The binder covers a surface of D-dopachrome decarboxylase from scallops (Pectinidae) formed mainly by two helices and adjoining loops, where hydrophobic side chains lie among glutamates and lysines. It is a nanobody of 124 residues, numbered sequentially along the chain rather than by an antibody scheme. All structures and outcomes here are computed predictions, untested by experiment.

Target sequence: MPFIMCYTNLTKDKLPDEFAKWISELVSEVLTKPMEKITTTVSTDIDMMRMGSSGPTMMVQIHSIGVFDAERNPGYTEKFIKAIHEKLEVPPNRVVLQYLPVDKVMVGNVP

Starting binder: EVQLVESGGGLVQPGGSLRLSCAASGRISSINNMGWYRQAPGKGRELVAGIQDSGDYTGYADSVKGRFTISRDNAKNTLYLQMNSLRPEDTAVYYCAFPDFGRSGGSYYYKKYWGQGTLVTVSS

At the start, the binder's CDR3 lies across both helices, from the target's W22 to V30 and from K79 to E86. CDR1 meets the end of the first helix, and CDR2 reaches the target's T32, R72, Y76 and K79. Each design is made from, and compared with, the best so far, called the baseline.

## Histidine at position 52

The Q52->H variant is predicted to associate with the target far less readily than the baseline. In CDR2, Q52 hydrogen-bonds to the target's T32 and Y76, whereas with histidine no reliable complex emerges. A rigid ring probably cannot reproduce the reach and geometry of the flexible amide.

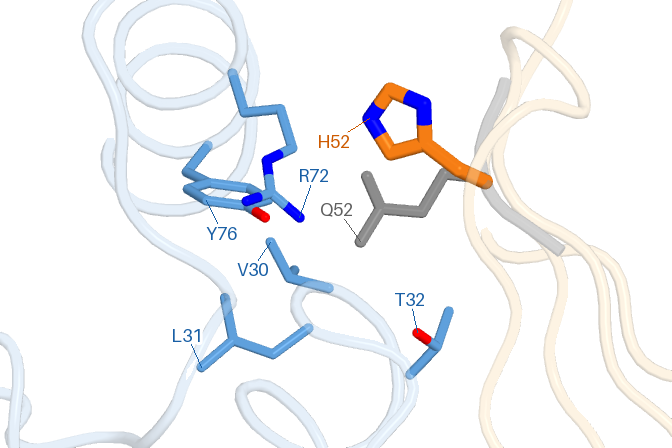
Q52->H near the target's T32 and Y76, with the old side chain gray, the new one orange and target residues blue. Only one of the repeated predictions is pictured each time, with dashes for its possible hydrogen bonds; the text follows the consensus of the predictions, so the two can differ.

## Threonine at position 52

With Q52->T, predicted recognition of the target is much poorer, and the binder's placement is uncertain. Threonine can form hydrogen bonds, but is likely too short to span the target's T32 and Y76.

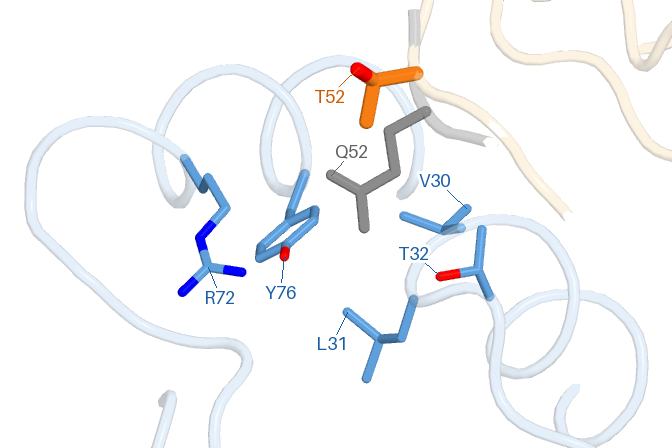
Q52->T beside the target's V30, L31, T32, R72 and Y76.

## Basic residues at positions 99 and 110

Modelled affinity following P99->K/Y110->R turns out far lower. In the baseline, both CDR3 residues touch the target's E29. Y110 also lies against the target's W22, L26 and A83 and bonds to E86 through its backbone. The variant has no dependable pose. Positive charges might seem suited to the glutamates, but may be poor substitutes for two rings that supply packing; their separate effects are unknown.

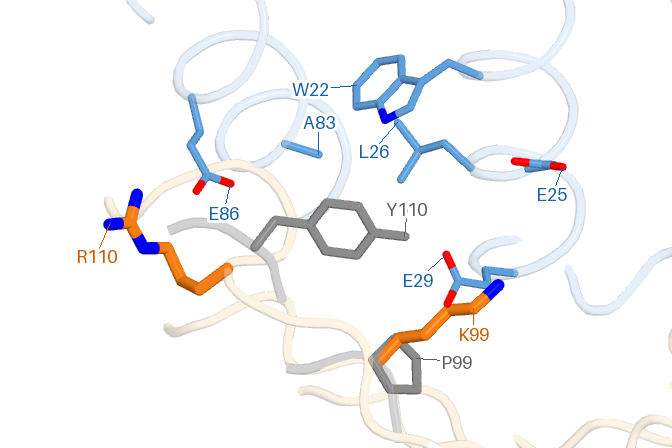
P99->K/Y110->R overlaid on the baseline pose, near the target's W22, L26, E29 and E86.

## Methionine at position 108

The Y108->M variant is expected to associate more readily and becomes the baseline. The CDR3 tyrosine rests against the target's I81, K82, H85 and P92, and methionine keeps all but I81. The binder's Y110 loses contact with W22, but its R103 and G105 gain backbone hydrogen bonds to the target's K82 and E78. A flexible side chain may let the loop settle against the helix.

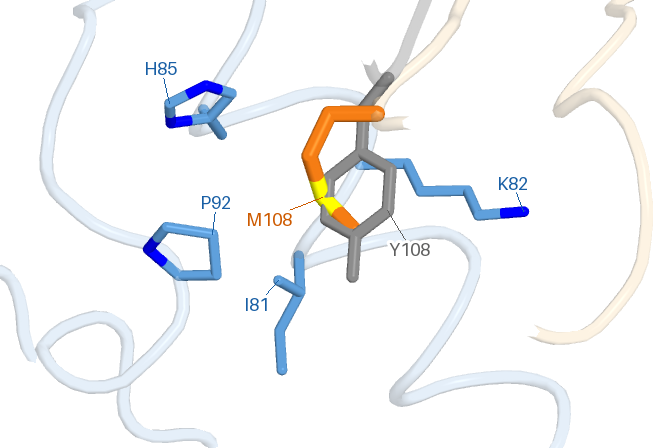
Y108->M among the target's I81, K82, H85 and P92.

## Glutamine at position 31

In the I31->Q variant, computed recognition is much poorer. The CDR1 isoleucine leans against the target's E78, while glutamine yields no convincing complex. That one lost contact does little to explain so large an effect.

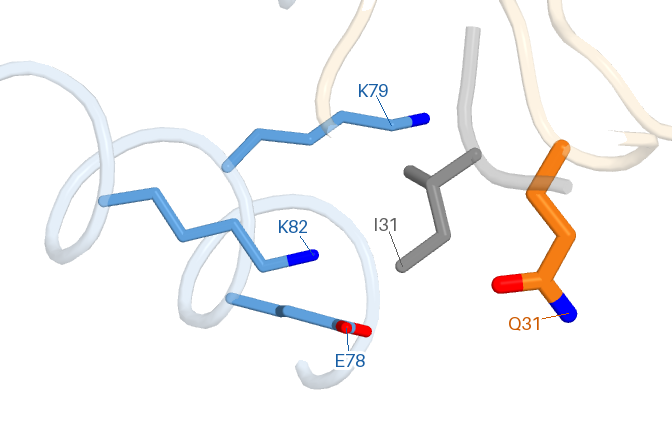
I31->Q beside the target's E78, K79 and K82.

## Arginine at position 107

Predicted affinity after S107->R is lower. The CDR3 serine only grazes the target's K82, whereas arginine forms a salt bridge with the target's E89. The binder's Y110 regains W22, but R103 and G105 lose their backbone bonds to the target. The new ion pair seems not to repay that loss.

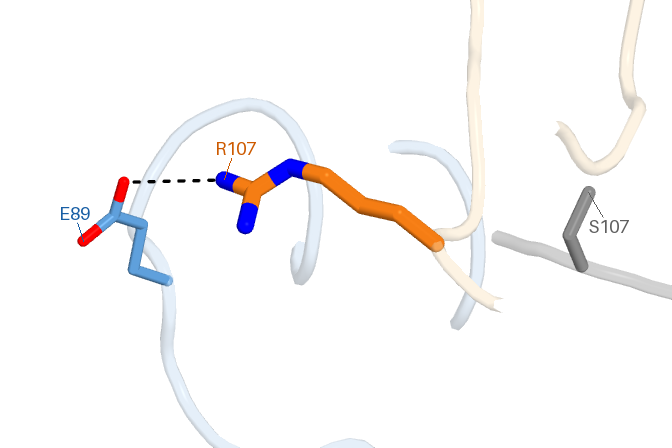
S107->R and the target's E89, with the previous binder overlaid on the new pose.

## Threonine at position 52 alongside M108

On the baseline carrying M108, Q52->T is predicted to make association far less favorable, and no reliable pose is found. Here Q52 only brushes the target's V30, L31, T32, R72 and Y76. Its importance may therefore lie in filling this space as well as in hydrogen bonding.

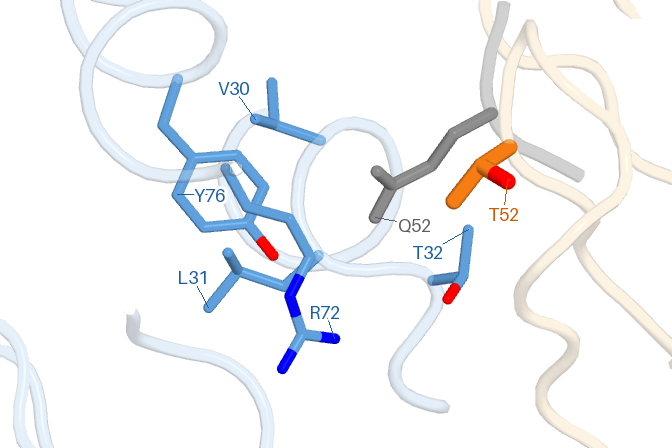
Q52->T in the M108 background, near the target's T32, R72 and Y76.

## Threonines at positions 110 and 112

With Y110->T/K112->T, modelled recognition is much poorer, and the complex cannot be placed with confidence. In the baseline, Y110 covers the target's L26 and A83 and hydrogen-bonds to its E29, with which the binder's K112 forms a salt bridge. Two short side chains probably reach none of these well, though either change could dominate.

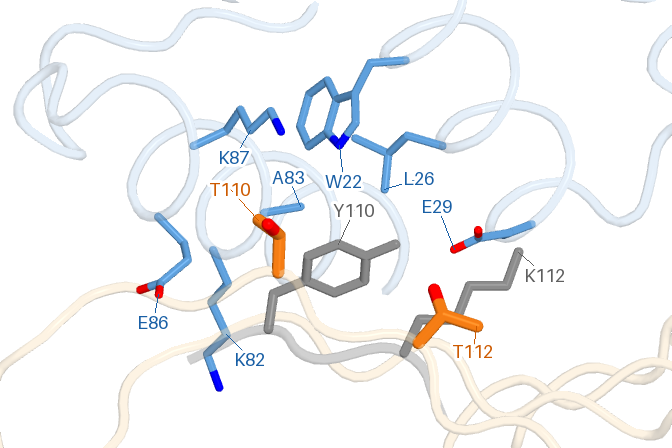
Y110->T/K112->T overlaid on the baseline pose, near the target's L26, E29 and A83.

## Leucine at position 99

Computed affinity following P99->L is higher, and the change is carried forward. Leucine, like proline, sits against the target's E29. The binder's N32 gains a backbone hydrogen bond to the target's K79, while K112 gives up its packing with E29. Releasing proline's backbone constraint may let the loops adjust, although the contacts offer no clear cause.

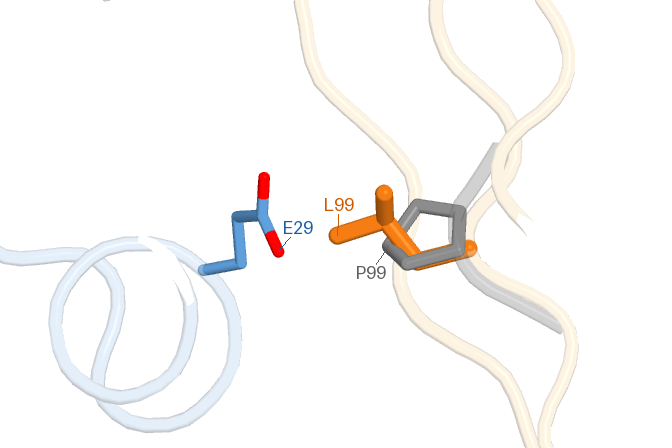
P99->L next to the target's E29.

## Arginine at position 99

The L99->R variant is expected to associate far less readily. Leucine's contact with the target's E29 gives way to an ill-defined complex. Together with the earlier lysine design, this suggests that the position needs uncharged packing despite its acidic neighbor.

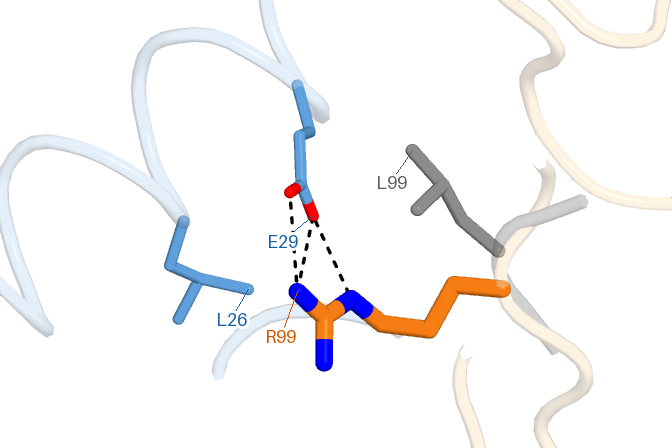
L99->R near the target's L26 and E29.

## Arginine at position 102

In the G102->R variant, predicted recognition is much poorer. The CDR3 glycine lightly touches the target's K82, and arginine finds no stable partner. The binder's K112 again lies against E29, but R103 loses its backbone bond to the target's K82. The loop may need glycine's conformational freedom, and another positive charge near a lysine is unlikely to help.

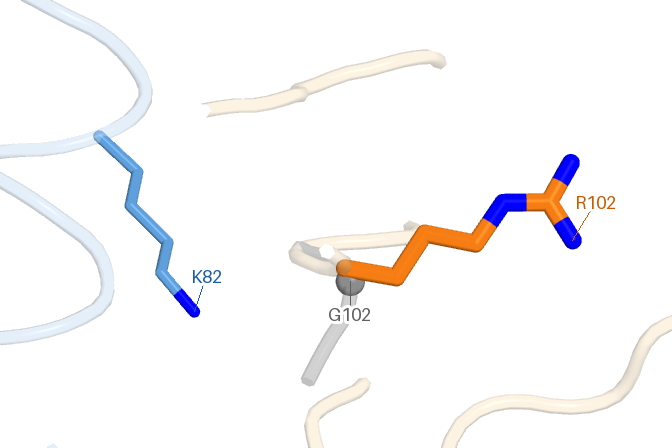
G102->R near the target's K82.

## Tyrosine at position 101

Modelled affinity after F101->Y is essentially unchanged, so phenylalanine stays. Both CDR3 rings contact the target's V30 and K79, with a backbone bond to its K82, but tyrosine loses L26. The binder's K112 recovers its packing with E29, while N32 loses its bond to K79. The hydroxyl appears to be tolerated without adding anything.

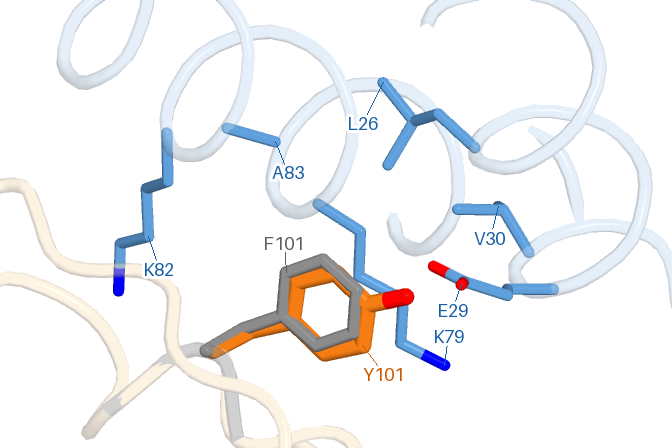
F101->Y among the target's L26, V30, K79 and K82.

## Polar residues at positions 31 and 103

The I31->Q/R103->T variant is predicted to associate more readily and becomes the baseline. Where isoleucine lay against the target's E78 and K79, glutamine keeps the E78 contact and hydrogen-bonds to E78 and K82. An amide suits this pair because it both donates and accepts hydrogen bonds. T103 only skims the target's K82, losing arginine's backbone bond, and the binder's N32 loses its bond to K79.

I31->Q alone fared badly on the earlier baseline, so its value seems to depend on T103, L99 or both. Removing a positive charge near the target's K82 may also help, but neither change can take sole credit.

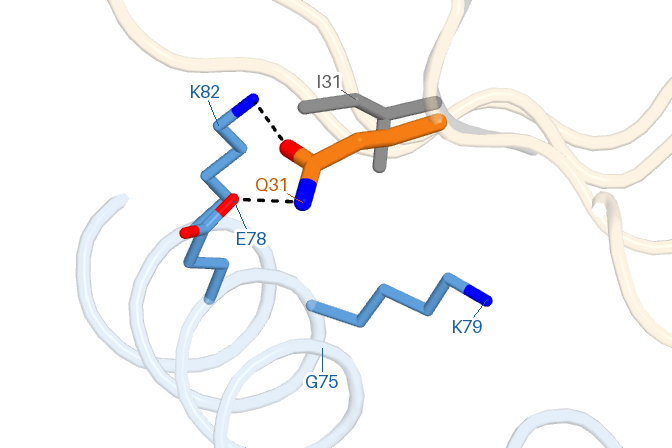
I31->Q beside the target's G75, E78, K79 and K82.

## Arginine and proline at positions 57 and 58

With Y57->R/T58->P, computed recognition is much poorer. In CDR2, Y57 hydrogen-bonds to the target's E71 and rests against its R72. Arginine bonds instead to the backbone of the target's G66 and sets its positive charge against R72. Position 58 scarcely touches the target's T32 either way. The binder's L47 gains contact with the target's K33, while M108 loses the I81 contact it has in this baseline. Charge repulsion and a backbone constrained by proline could both contribute.

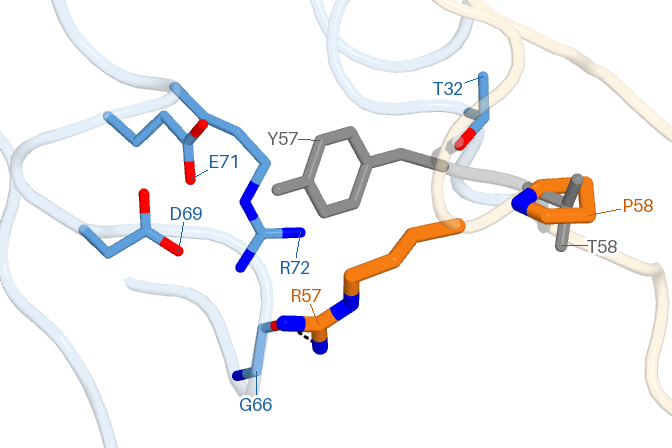
Y57->R/T58->P near the target's T32, G66, E71 and R72.

## Tyrosines at positions 99 and 108

Predicted affinity following L99->Y/M108->Y is about the same, and the baseline stands. Y99 keeps leucine's contact with the target's E29, and Y108 retains the target's K82, H85 and P92 but not I81. Both sites evidently have room for a large uncharged residue. Methionine's earlier advantage may depend on context, or be offset here by a gain at position 99.

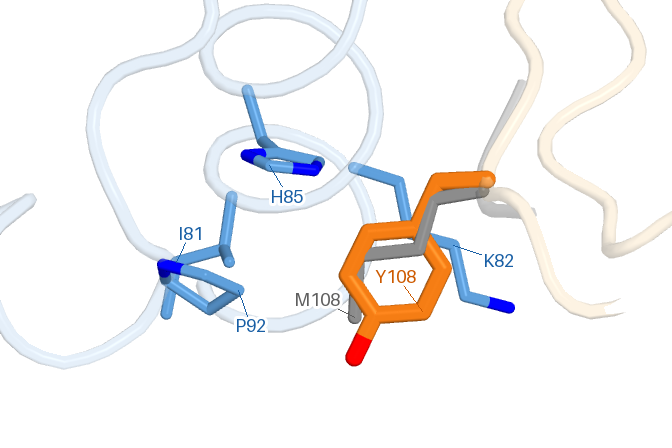
M108->Y among the target's I81, K82, H85 and P92.

## Glutamine at position 33 and valine at 110

The N33->Q/Y110->V variant is expected to associate far less readily. In CDR1, N33 hydrogen-bonds to the target's K79 and the backbone of its E29 and V30; glutamine keeps the first two bonds but merely touches V30. Valine retains the target's A83 and the backbone bond to E86, and adds K82, but loses W22, L26 and the E29 hydrogen bond.

Elsewhere, the binder's N32 bonds to K79 again, L47 meets the target's T32, and M108 loses I81. The uncovered hydrophobic patch is a plausible cause, though the two changes are not separated.

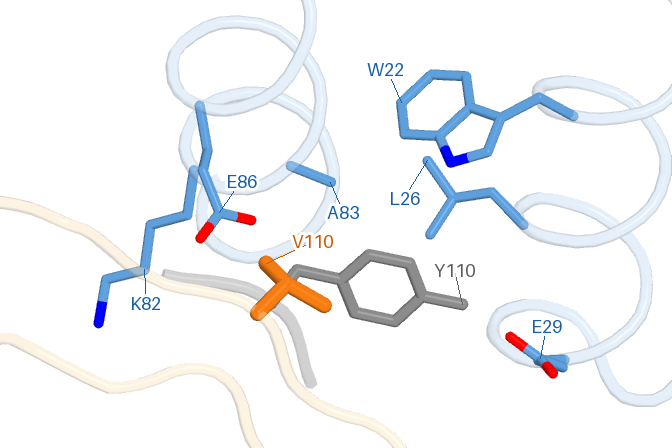
Y110->V near the target's W22, L26, E29, K82, A83 and E86.

## Asparagine and isoleucine at positions 52 and 53

In the Q52->N/D53->I variant, modelled recognition is much poorer, with no trustworthy pose. In the baseline, Q52 hydrogen-bonds to the target's Y76, and D53 forms a salt bridge with its K79. Asparagine shortens the amide's reach and isoleucine removes the charge, either of which could unsettle CDR2.

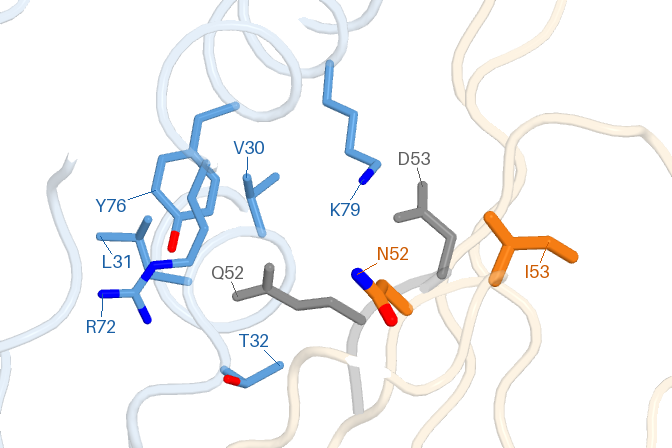
Q52->N/D53->I near the target's T32, Y76 and K79.

## Serine at position 59

Computed affinity after G59->S is far lower. The CDR2 glycine hardly meets the target's T32, whereas serine presses against it and hydrogen-bonds to its backbone. These added contacts do not explain the loss; even a small side chain may crowd the site or strain the loop.

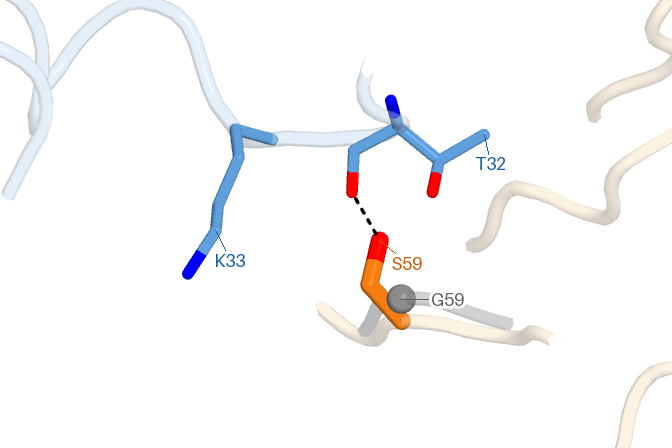
G59->S beside the target's T32 and K33.

## What the target wants from a binder

The best design carries I31->Q/P99->L/R103->T/Y108->M. It has a confidently modelled interface and is predicted to bind far better than the starting nanobody.

Final binder: EVQLVESGGGLVQPGGSLRLSCAASGRISSQNNMGWYRQAPGKGRELVAGIQDSGDYTGYADSVKGRFTISRDNAKNTLYLQMNSLRPEDTAVYYCAFLDFGTSGGSMYYKKYWGQGTLVTVSS

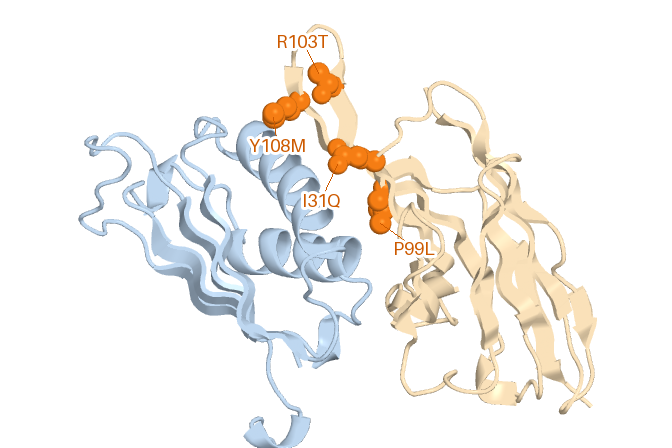
The final complex, with the target pale blue, the binder pale orange and side chains that differ from the start as orange spheres.

The predictions favor large, uncharged CDR3 side chains over the two helices. These are phenylalanine or tyrosine at 101 against the target's V30 and K79, Y110 over its W22, L26 and A83, leucine at 99 beside its E29, and methionine at 108 by its H85 and P92. Tyrosines at 99 and 108 together serve about equally well. Every design that replaces Y110 fares badly, though always with a second change.

Around this core, the favored polar residues match their partners in length and charge. The binder's Q52 reaches the target's Y76, and none of its tested replacements is tolerated. The binder's N33 bonds to the end of the first helix, D53 pairs with the target's K79, Y57 meets E71 and R72, and K112 pairs with E25 and E29, although none of these is changed alone. Q31 bridges the target's E78 and K82, but is favored only in the design that also carries L99 and T103.

The predictions argue against arginine at binder positions 99, 102 and 107, and for keeping the glycines at 59 and 102. On this surface, an added salt bridge or hydrogen bond does not by itself improve a design, and appears less valuable than preserving the fit of the loops.